Target sequence, a C_GCAxxG_C_C family protein from Clostridia (possibly a single domain): MKYTPEEYAKKAGELFHEGYNCAQAVIAVFAEEVGLDMDTAMKFGASFGGGLGKMREVCGAVSGMAMAAGMKYGAYEIGDNARKKEHYALIQELARRFKEKNGTIICRELLHLDKGIYEATPEVRSTEYYKKRPCREMVEDAAYIFAQYVQELETAEA

Starting sequence, an 88-residue minibinder: QDDYDEGLTYDEARAKRRERREELFDEVVEAYEKKHGGKILTDEEAEKLIEQFRKENKGNKKLSKNDDDPFSYEEELELFLNWVKENV

Computed backbone of the complex, before any changes:
Amino acid sequence: MKYTPEEYAKKAGELFHEGYNCAQAVIAVFAEEVGLDMDTAMKFGASFGGGLGKMREVCGAVSGMAMAAGMKYGAYEIGDNARKKEHYALIQELARRFKEKNGTIICRELLHLDKGIYEATPEVRSTEYYKKRPCREMVEDAAYIFAQYVQELETAEA
Amino acid sequence: QDDYDEGLTYDEARAKRRERREELFDEVVEAYEKKHGGKILTDEEAEKLIEQFRKENKGNKKLSKNDDDPFSYEEELELFLNWVKENV
Repeated sequence: MKYTPEEYAKKAGELFHEGYNCAQAVIAVFAEEVGLDMDTAMKFGASFGGGLGKMREVCGAVSGMAMAAGMKYGAYEIGDNARKKEHYALIQELARRFKEKNGTIICRELLHLDKGIYEATPEVRSTEYYKKRPCREMVEDAAYIFAQYVQELETAEA
Repeated sequence: QDDYDEGLTYDEARAKRRERREELFDEVVEAYEKKHGGKILTDEEAEKLIEQFRKENKGNKKLSKNDDDPFSYEEELELFLNWVKENV
């Protein structure tokens, strides 16, 4: 790993601030680490902003973290169900860490955890919406978690 | 934003930013309501103020280019607070 988890988080947040969507920002900071050129990374992440194209499903930052994990660890033979199961367990652990910090991986719940299903319209946003977790924080958390996970694996392998 | 240089962990810095963000939003609401005789700042009025602020401050490099999150950093929200105090 070229940077610390804190540095990856900061860099991802800066990219989000510059206009990258949540998925793009996360996968971009890991593109070199996982062998993905930037143009491909941007196209790969483009559909996943706003919880999958603004549908407010899985958080784009979580999707970006999963994409980076797939690029780094997901090369297994088609039909190798044991390796597939191991990879899914990896994704579940990353998601567990994200939930530990944020309670959920679902965009609409991250925005309005206390109100049940609440569709935040793109035209009007409540002041409570702006007080709660900004999308930049979700991006930073995802980058932090993935970097920390990779660092743990590299230390265990040494 | 150099919270890590001050010896804070990631989670401590995260909590500090959340607390400051909440304080700043409370100050915006208070400033608006005080200037307008206690009139409640509605979601519709807040959105109009944010749009006006961004239009008047277009080109300020500190402001987020991501319109999905107009106040990514506390500094941006501080700019908005000062703007509300002076212009609203």

The site comprised a helical stretch of the target around F16 and H17, residues K101 and N102, and the loop and helical segments from E123 to Y144. The binder faced it with three helices and a long loop preceding helix 3. All structures and outcomes below came from computational prediction, not measurement, and real binding may differ. The starting design served as the initial lead.

## Design 1

The edit I50->V left predicted binding about the same. In binder helix 2, I50 had rested against target Y130, whereas the shorter valine made no steady contact. That hydrophobic contact appeared dispensable, and the current lead was retained.

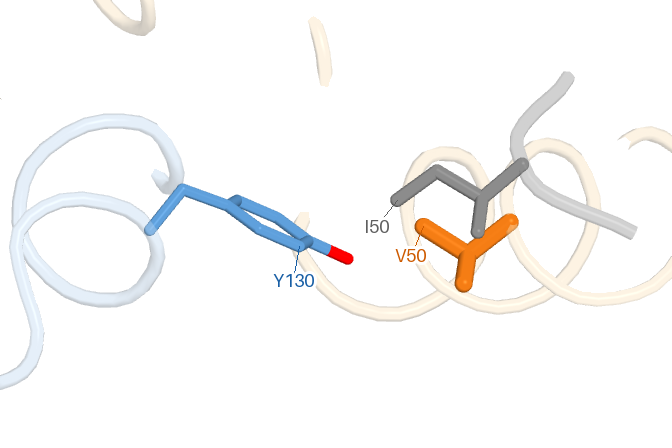
I50->V near target Y130, with the old side chain in gray, the new one in orange and target residues in blue. Dashes in these pictures mark polar contacts in a single prediction; the text follows the consensus of the predictions, so the two can differ.

## Design 2

Y73->F also made little difference to predicted binding and was not adopted. Phenylalanine at this loop position still lay against target H17 and R136 and added target F16, while binder E76 lost its hydrogen bond to target H17. The tyrosine hydroxyl seemed unnecessary here.

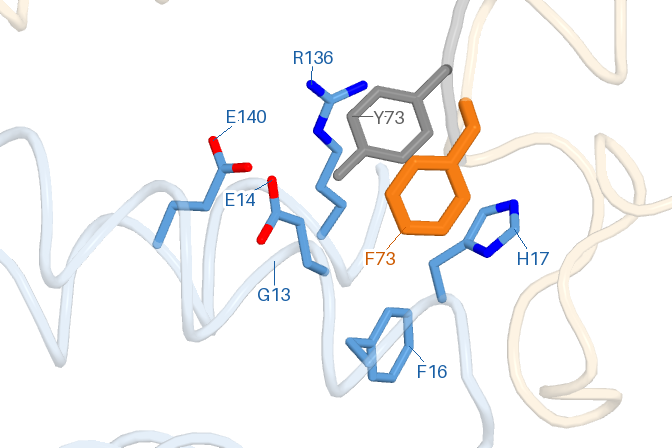
Y73->F with target F16, H17 and R136.

## Design 3

With Y73->M, the binder was predicted to bind about as well as the current lead, which stayed. Methionine kept the contact with target R136 but not H17, and binder S72 replaced E76 as a hydrogen-bond partner of that histidine. A flexible nonpolar chain could apparently substitute for the ring.

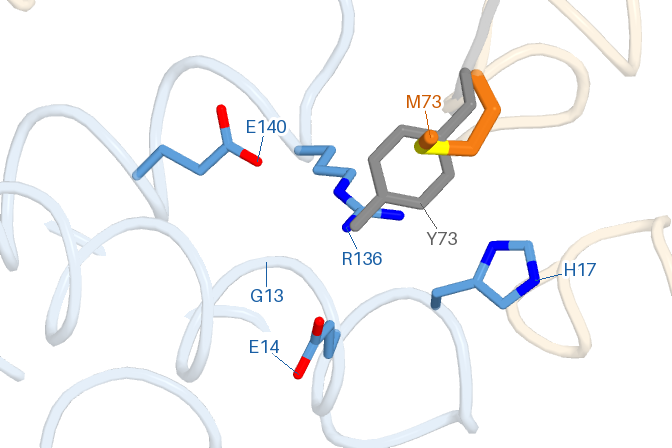
Y73->M with target H17, R136 and E140.

## Design 4

Predicted binding was essentially unchanged by S72->D, which was set aside. The loop serine had formed a backbone hydrogen bond to target R136. Aspartate lost that bond but lay against target F16 and R136 and hydrogen-bonded to target H17, as binder E76 let go. These exchanges may have offset one another.

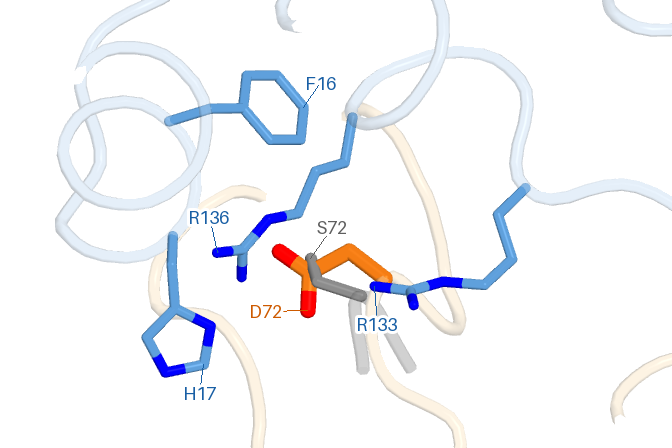
S72->D with target F16, H17 and R136.

## Design 5

Together, L63->A, E74->Y and E76->R were predicted to bind worse and were dropped. Binder positions 63, in the loop, and 74, in helix 3, had only grazed the target. Arginine at 76 lost the hydrogen bond to target H17, as did the backbone of binder K62. Because the E76 bond had vanished harmlessly in earlier designs, its loss alone was an unlikely explanation.

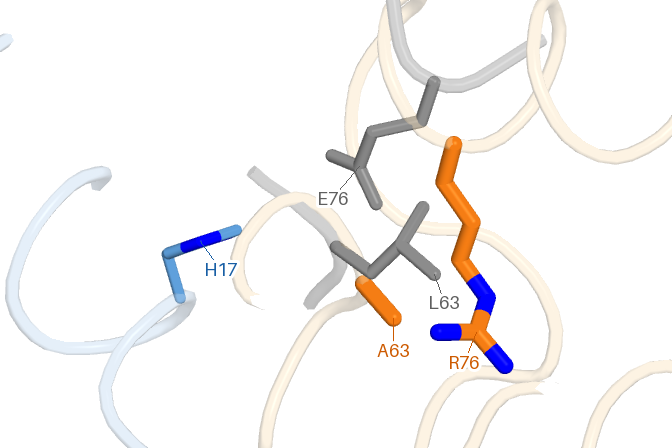
E76->R and L63->A near target H17.

## Design 6

The design carrying R14->Y, R18->Q and E44->Q was predicted to bind worse than the current lead. In binder helix 1, R14 had formed a salt bridge with target D141 and hydrogen bonds to target N102 and the K101 backbone. Tyrosine gave these up for a hydrogen bond to target E140. Glutamine at 18 traded a salt bridge with target E137 for a bond to the target K131 backbone, while position 44 was peripheral. Removing both arginines from an acidic surface may have been costly, though neither edit was isolated.

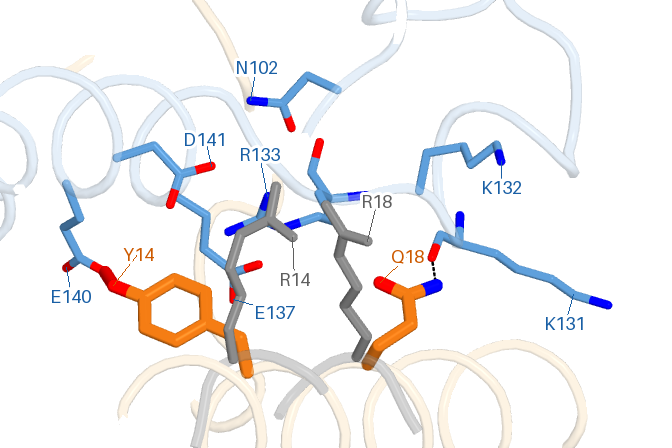
R14->Y and R18->Q with target N102, K131, E137, E140 and D141.

## Design 7

R18->L, made alone, was predicted to bind better and became the current lead. The helix 1 arginine had paired with target E137 but also sat close to the positively charged target R133. Leucine packed against E137, and binder R17 and R21 took over the salt bridging to it. The edit plausibly relieved repulsion while neighbouring arginines preserved the charge pairing.

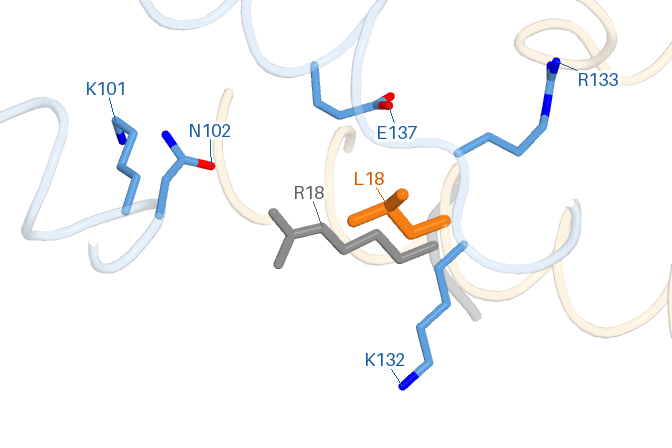
R18->L with target R133 and E137.

## Design 8

The binder was predicted to bind worse after R17->F, so arginine was kept. Also in helix 1, R17 had formed salt bridges with target E137 and E140, despite lying near target R136. Phenylalanine contacted target P134 and R136 but could not pair with the acids, and binder R21 lost its bridge to E137 too. Unlike the charge at 18, this one seemed worth the nearby repulsion.

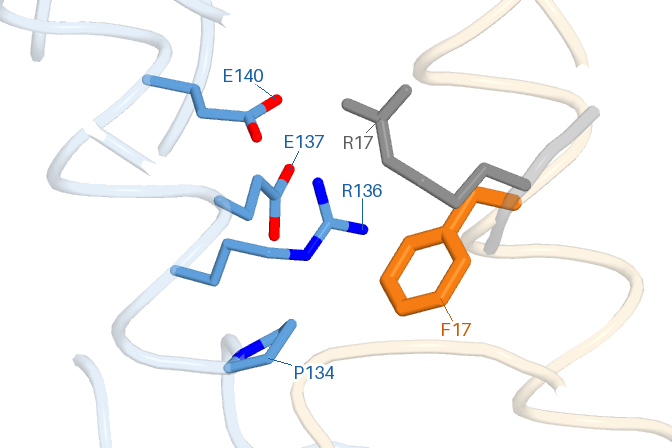
R17->F with target P134, R136, E137 and E140.

## Design 9

Combining D2->E, D68->E and Y73->W produced no clear shift in predicted binding, and the current lead stood. Near the binder's N-terminus, E2 lost the salt bridge to target K10. In the long loop, the acid at 68 switched from target R125 to K54 and R56. Tryptophan at 73 contacted target G13, H17 and R136 but lacked tyrosine's hydrogen bond to the G13 backbone.

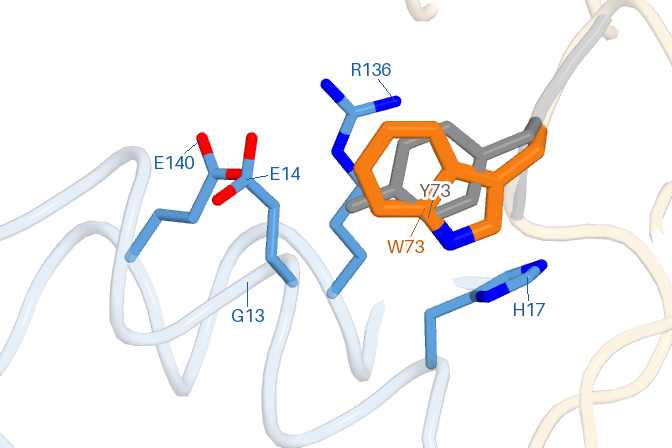
Y73->W with target G13, H17 and R136.

## Design 10

E22->D, D43->E and P70->E yielded a design predicted to bind worse, which was discarded. The shorter acid at 22, in helix 1, no longer reached target K131. The longer one at 43, in helix 2, lost its hydrogen bonds to target T127 and lay against target Y129 instead. Loop position 70 exchanged packing on target Y130 and R133 for a salt bridge with target K132. Preserving charge at 22 and 43 had not preserved their contacts, although any of the edits could have been responsible.

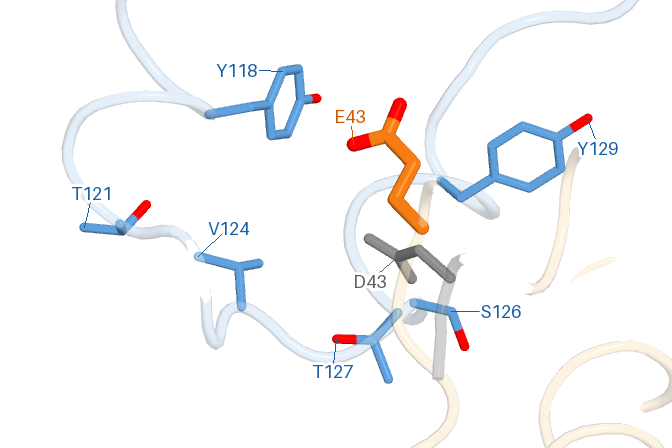
D43->E with target S126, T127 and Y129.

## Design 11

With A46->M, E76->D and L79->I, the binder was predicted to bind better, and all three edits entered the current lead. In helix 2, methionine packed against target T127, which alanine had scarcely reached. In helix 3, aspartate at 76 added a hydrogen bond to target H17, which the previous lead's glutamate had merely touched. Position 79 made no steady target contact with either residue. Binder D68 and D69 also gained contacts with target R133. Closer fit at T127 or H17 may have helped, but the contributions were not separated.

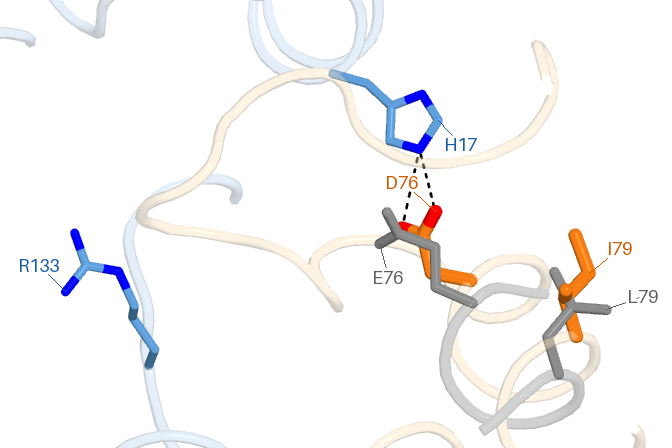
E76->D and L79->I with target H17 and R133.

## Design 12

The edits D26->Q, M46->L and Y73->N were predicted to bind worse as a set and were not kept. In helix 1, glutamine reduced the salt bridge with target K131 to a hydrogen bond. Leucine at 46 still contacted target T127 and added Y130. Asparagine at 73 hydrogen-bonded to target H17 but lost tyrosine's packing and its bonds to the target G13 and E14 backbone. The lost charge or the smaller contact surface could have accounted for the decline.

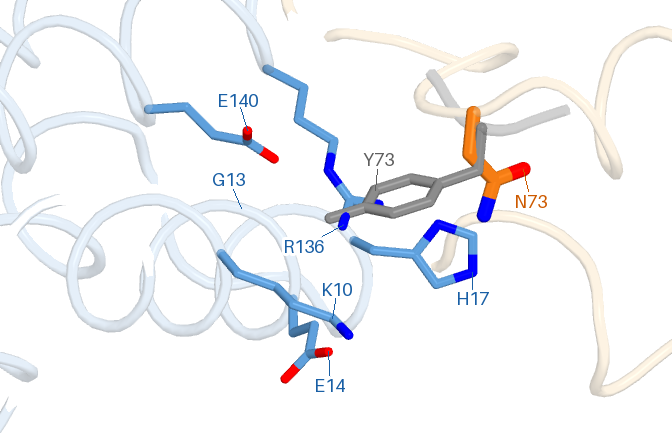
Y73->N with target G13, E14, H17 and R136.

## Design 13

On its own, R14->G was predicted to bind worse than the current lead. Glycine removed the salt bridge to target D141 and the hydrogen bond to target N102, and binder R21 lost its bridge to target E137. In line with design 6, this suggested that R14 anchored helix 1, although glycine may also have destabilized the helix.

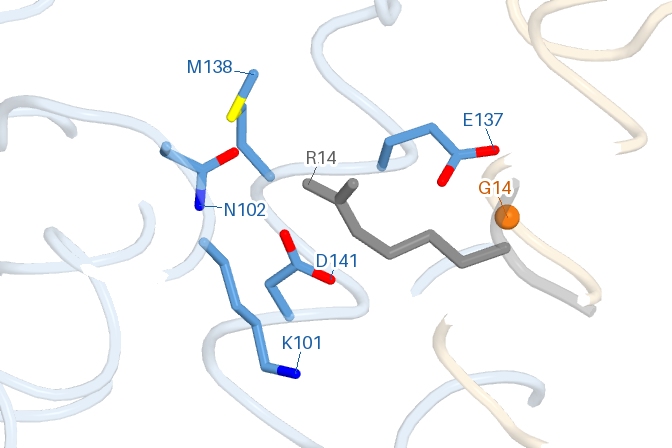
R14->G with target N102, E137 and D141.

## Design 14

A design with E6->A, L18->E and M46->V was predicted to bind worse and was rejected. Binder position 6, in the N-terminal loop, had no steady target contact before or after. Glutamate at 18 placed a negative charge beside target E137, and valine at 46 hardly reached target T127. Repulsion and lost packing were both plausible causes. With design 7, this hinted that either charge at 18 would meet a like-charged target neighbour.

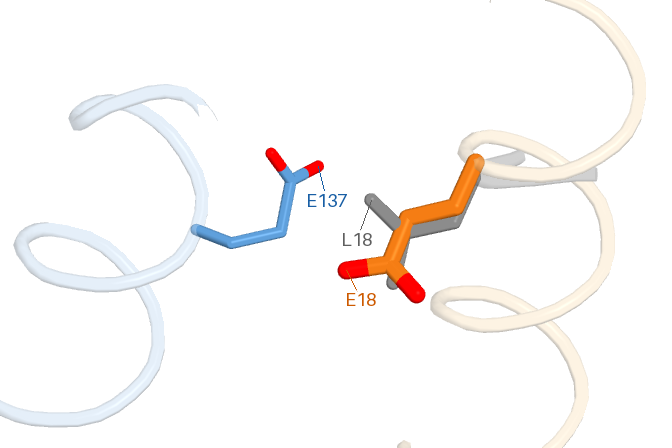
L18->E beside target E137.

## Design 15

Introducing E22->R, N66->G and Y73->W gave a binder predicted to bind worse, leaving the current lead in place. Arginine at 22 still lay against target K131. In the loop, glycine abolished the hydrogen bonds from N66 to the backbone of target F16 and Y20. Tryptophan contacted target F16, H17 and R136 but lost tyrosine's bonds to the target backbone. Since design 9 had tolerated tryptophan, the loss of N66 was a likelier cause, though unproven.

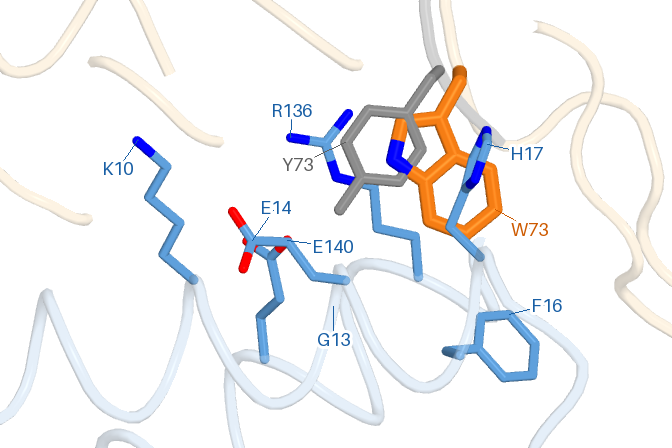
Y73->W with target F16, H17 and R136.

## Design 16

D26->P, E47->A and S72->N were jointly predicted to bind worse and were not carried forward. Proline removed the salt bridge to target K131 and may have distorted helix 1. Alanine in helix 2 lost the hydrogen bond and most of the contact with target Y130. Asparagine at 72 hydrogen-bonded to the backbone of target C135 and R136, which apparently did not compensate.

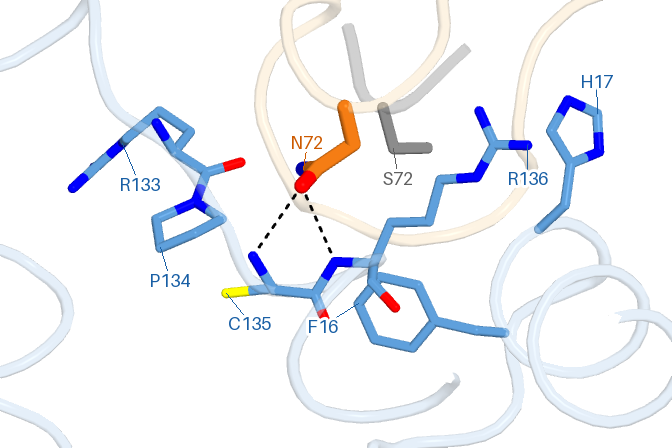
S72->N with target F16, C135 and R136.

## Final design and target preferences

Design 11 was the best overall, differing from the start by R18->L, A46->M, E76->D and L79->I. It was predicted to bind far better than the starting design, with a confidently modelled interface.

Final sequence: QDDYDEGLTYDEARAKRLERREELFDEVVEAYEKKHGGKILTDEEMEKLIEQFRKENKGNKKLSKNDDDPFSYEEDLEIFLNWVKENV

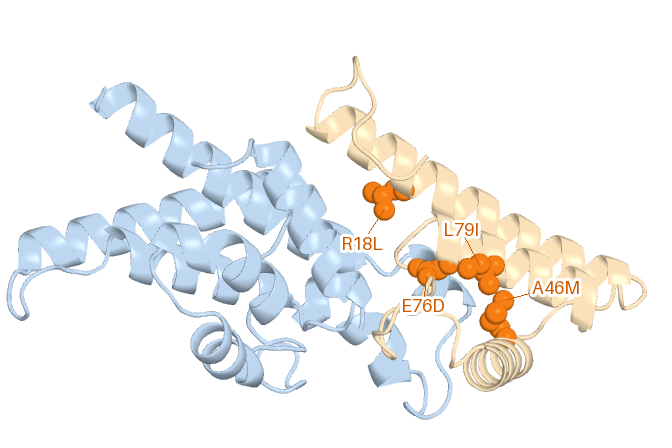
The whole final complex, with the target in pale blue, the binder in pale orange and side chains that differ from the start as orange spheres.

The predictions most clearly favored arginines at binder positions 14 and 17, facing target E137, E140 and D141, with nonpolar leucine at 18, near both target E137 and R133. Binder Y10 and D11 contacted target D141 and K101, respectively, but were never varied.

Evidence from combined edits was less direct. It favored keeping binder D26 against target K131, D43 and M46 against T127, E47 against Y130, N66 against the F16 and Y20 backbone, and D76 against H17. Binder position 73 tolerated aromatic residues or methionine beside target R136, while modest changes at 50 and 72 had little effect.

The predictions argued against removing the arginine at 14 or 17, or keeping one at 18. More tentatively, they disfavored an acid at 18, a small polar residue at 73, and glycine, alanine or proline in place of side chains that bonded to the target.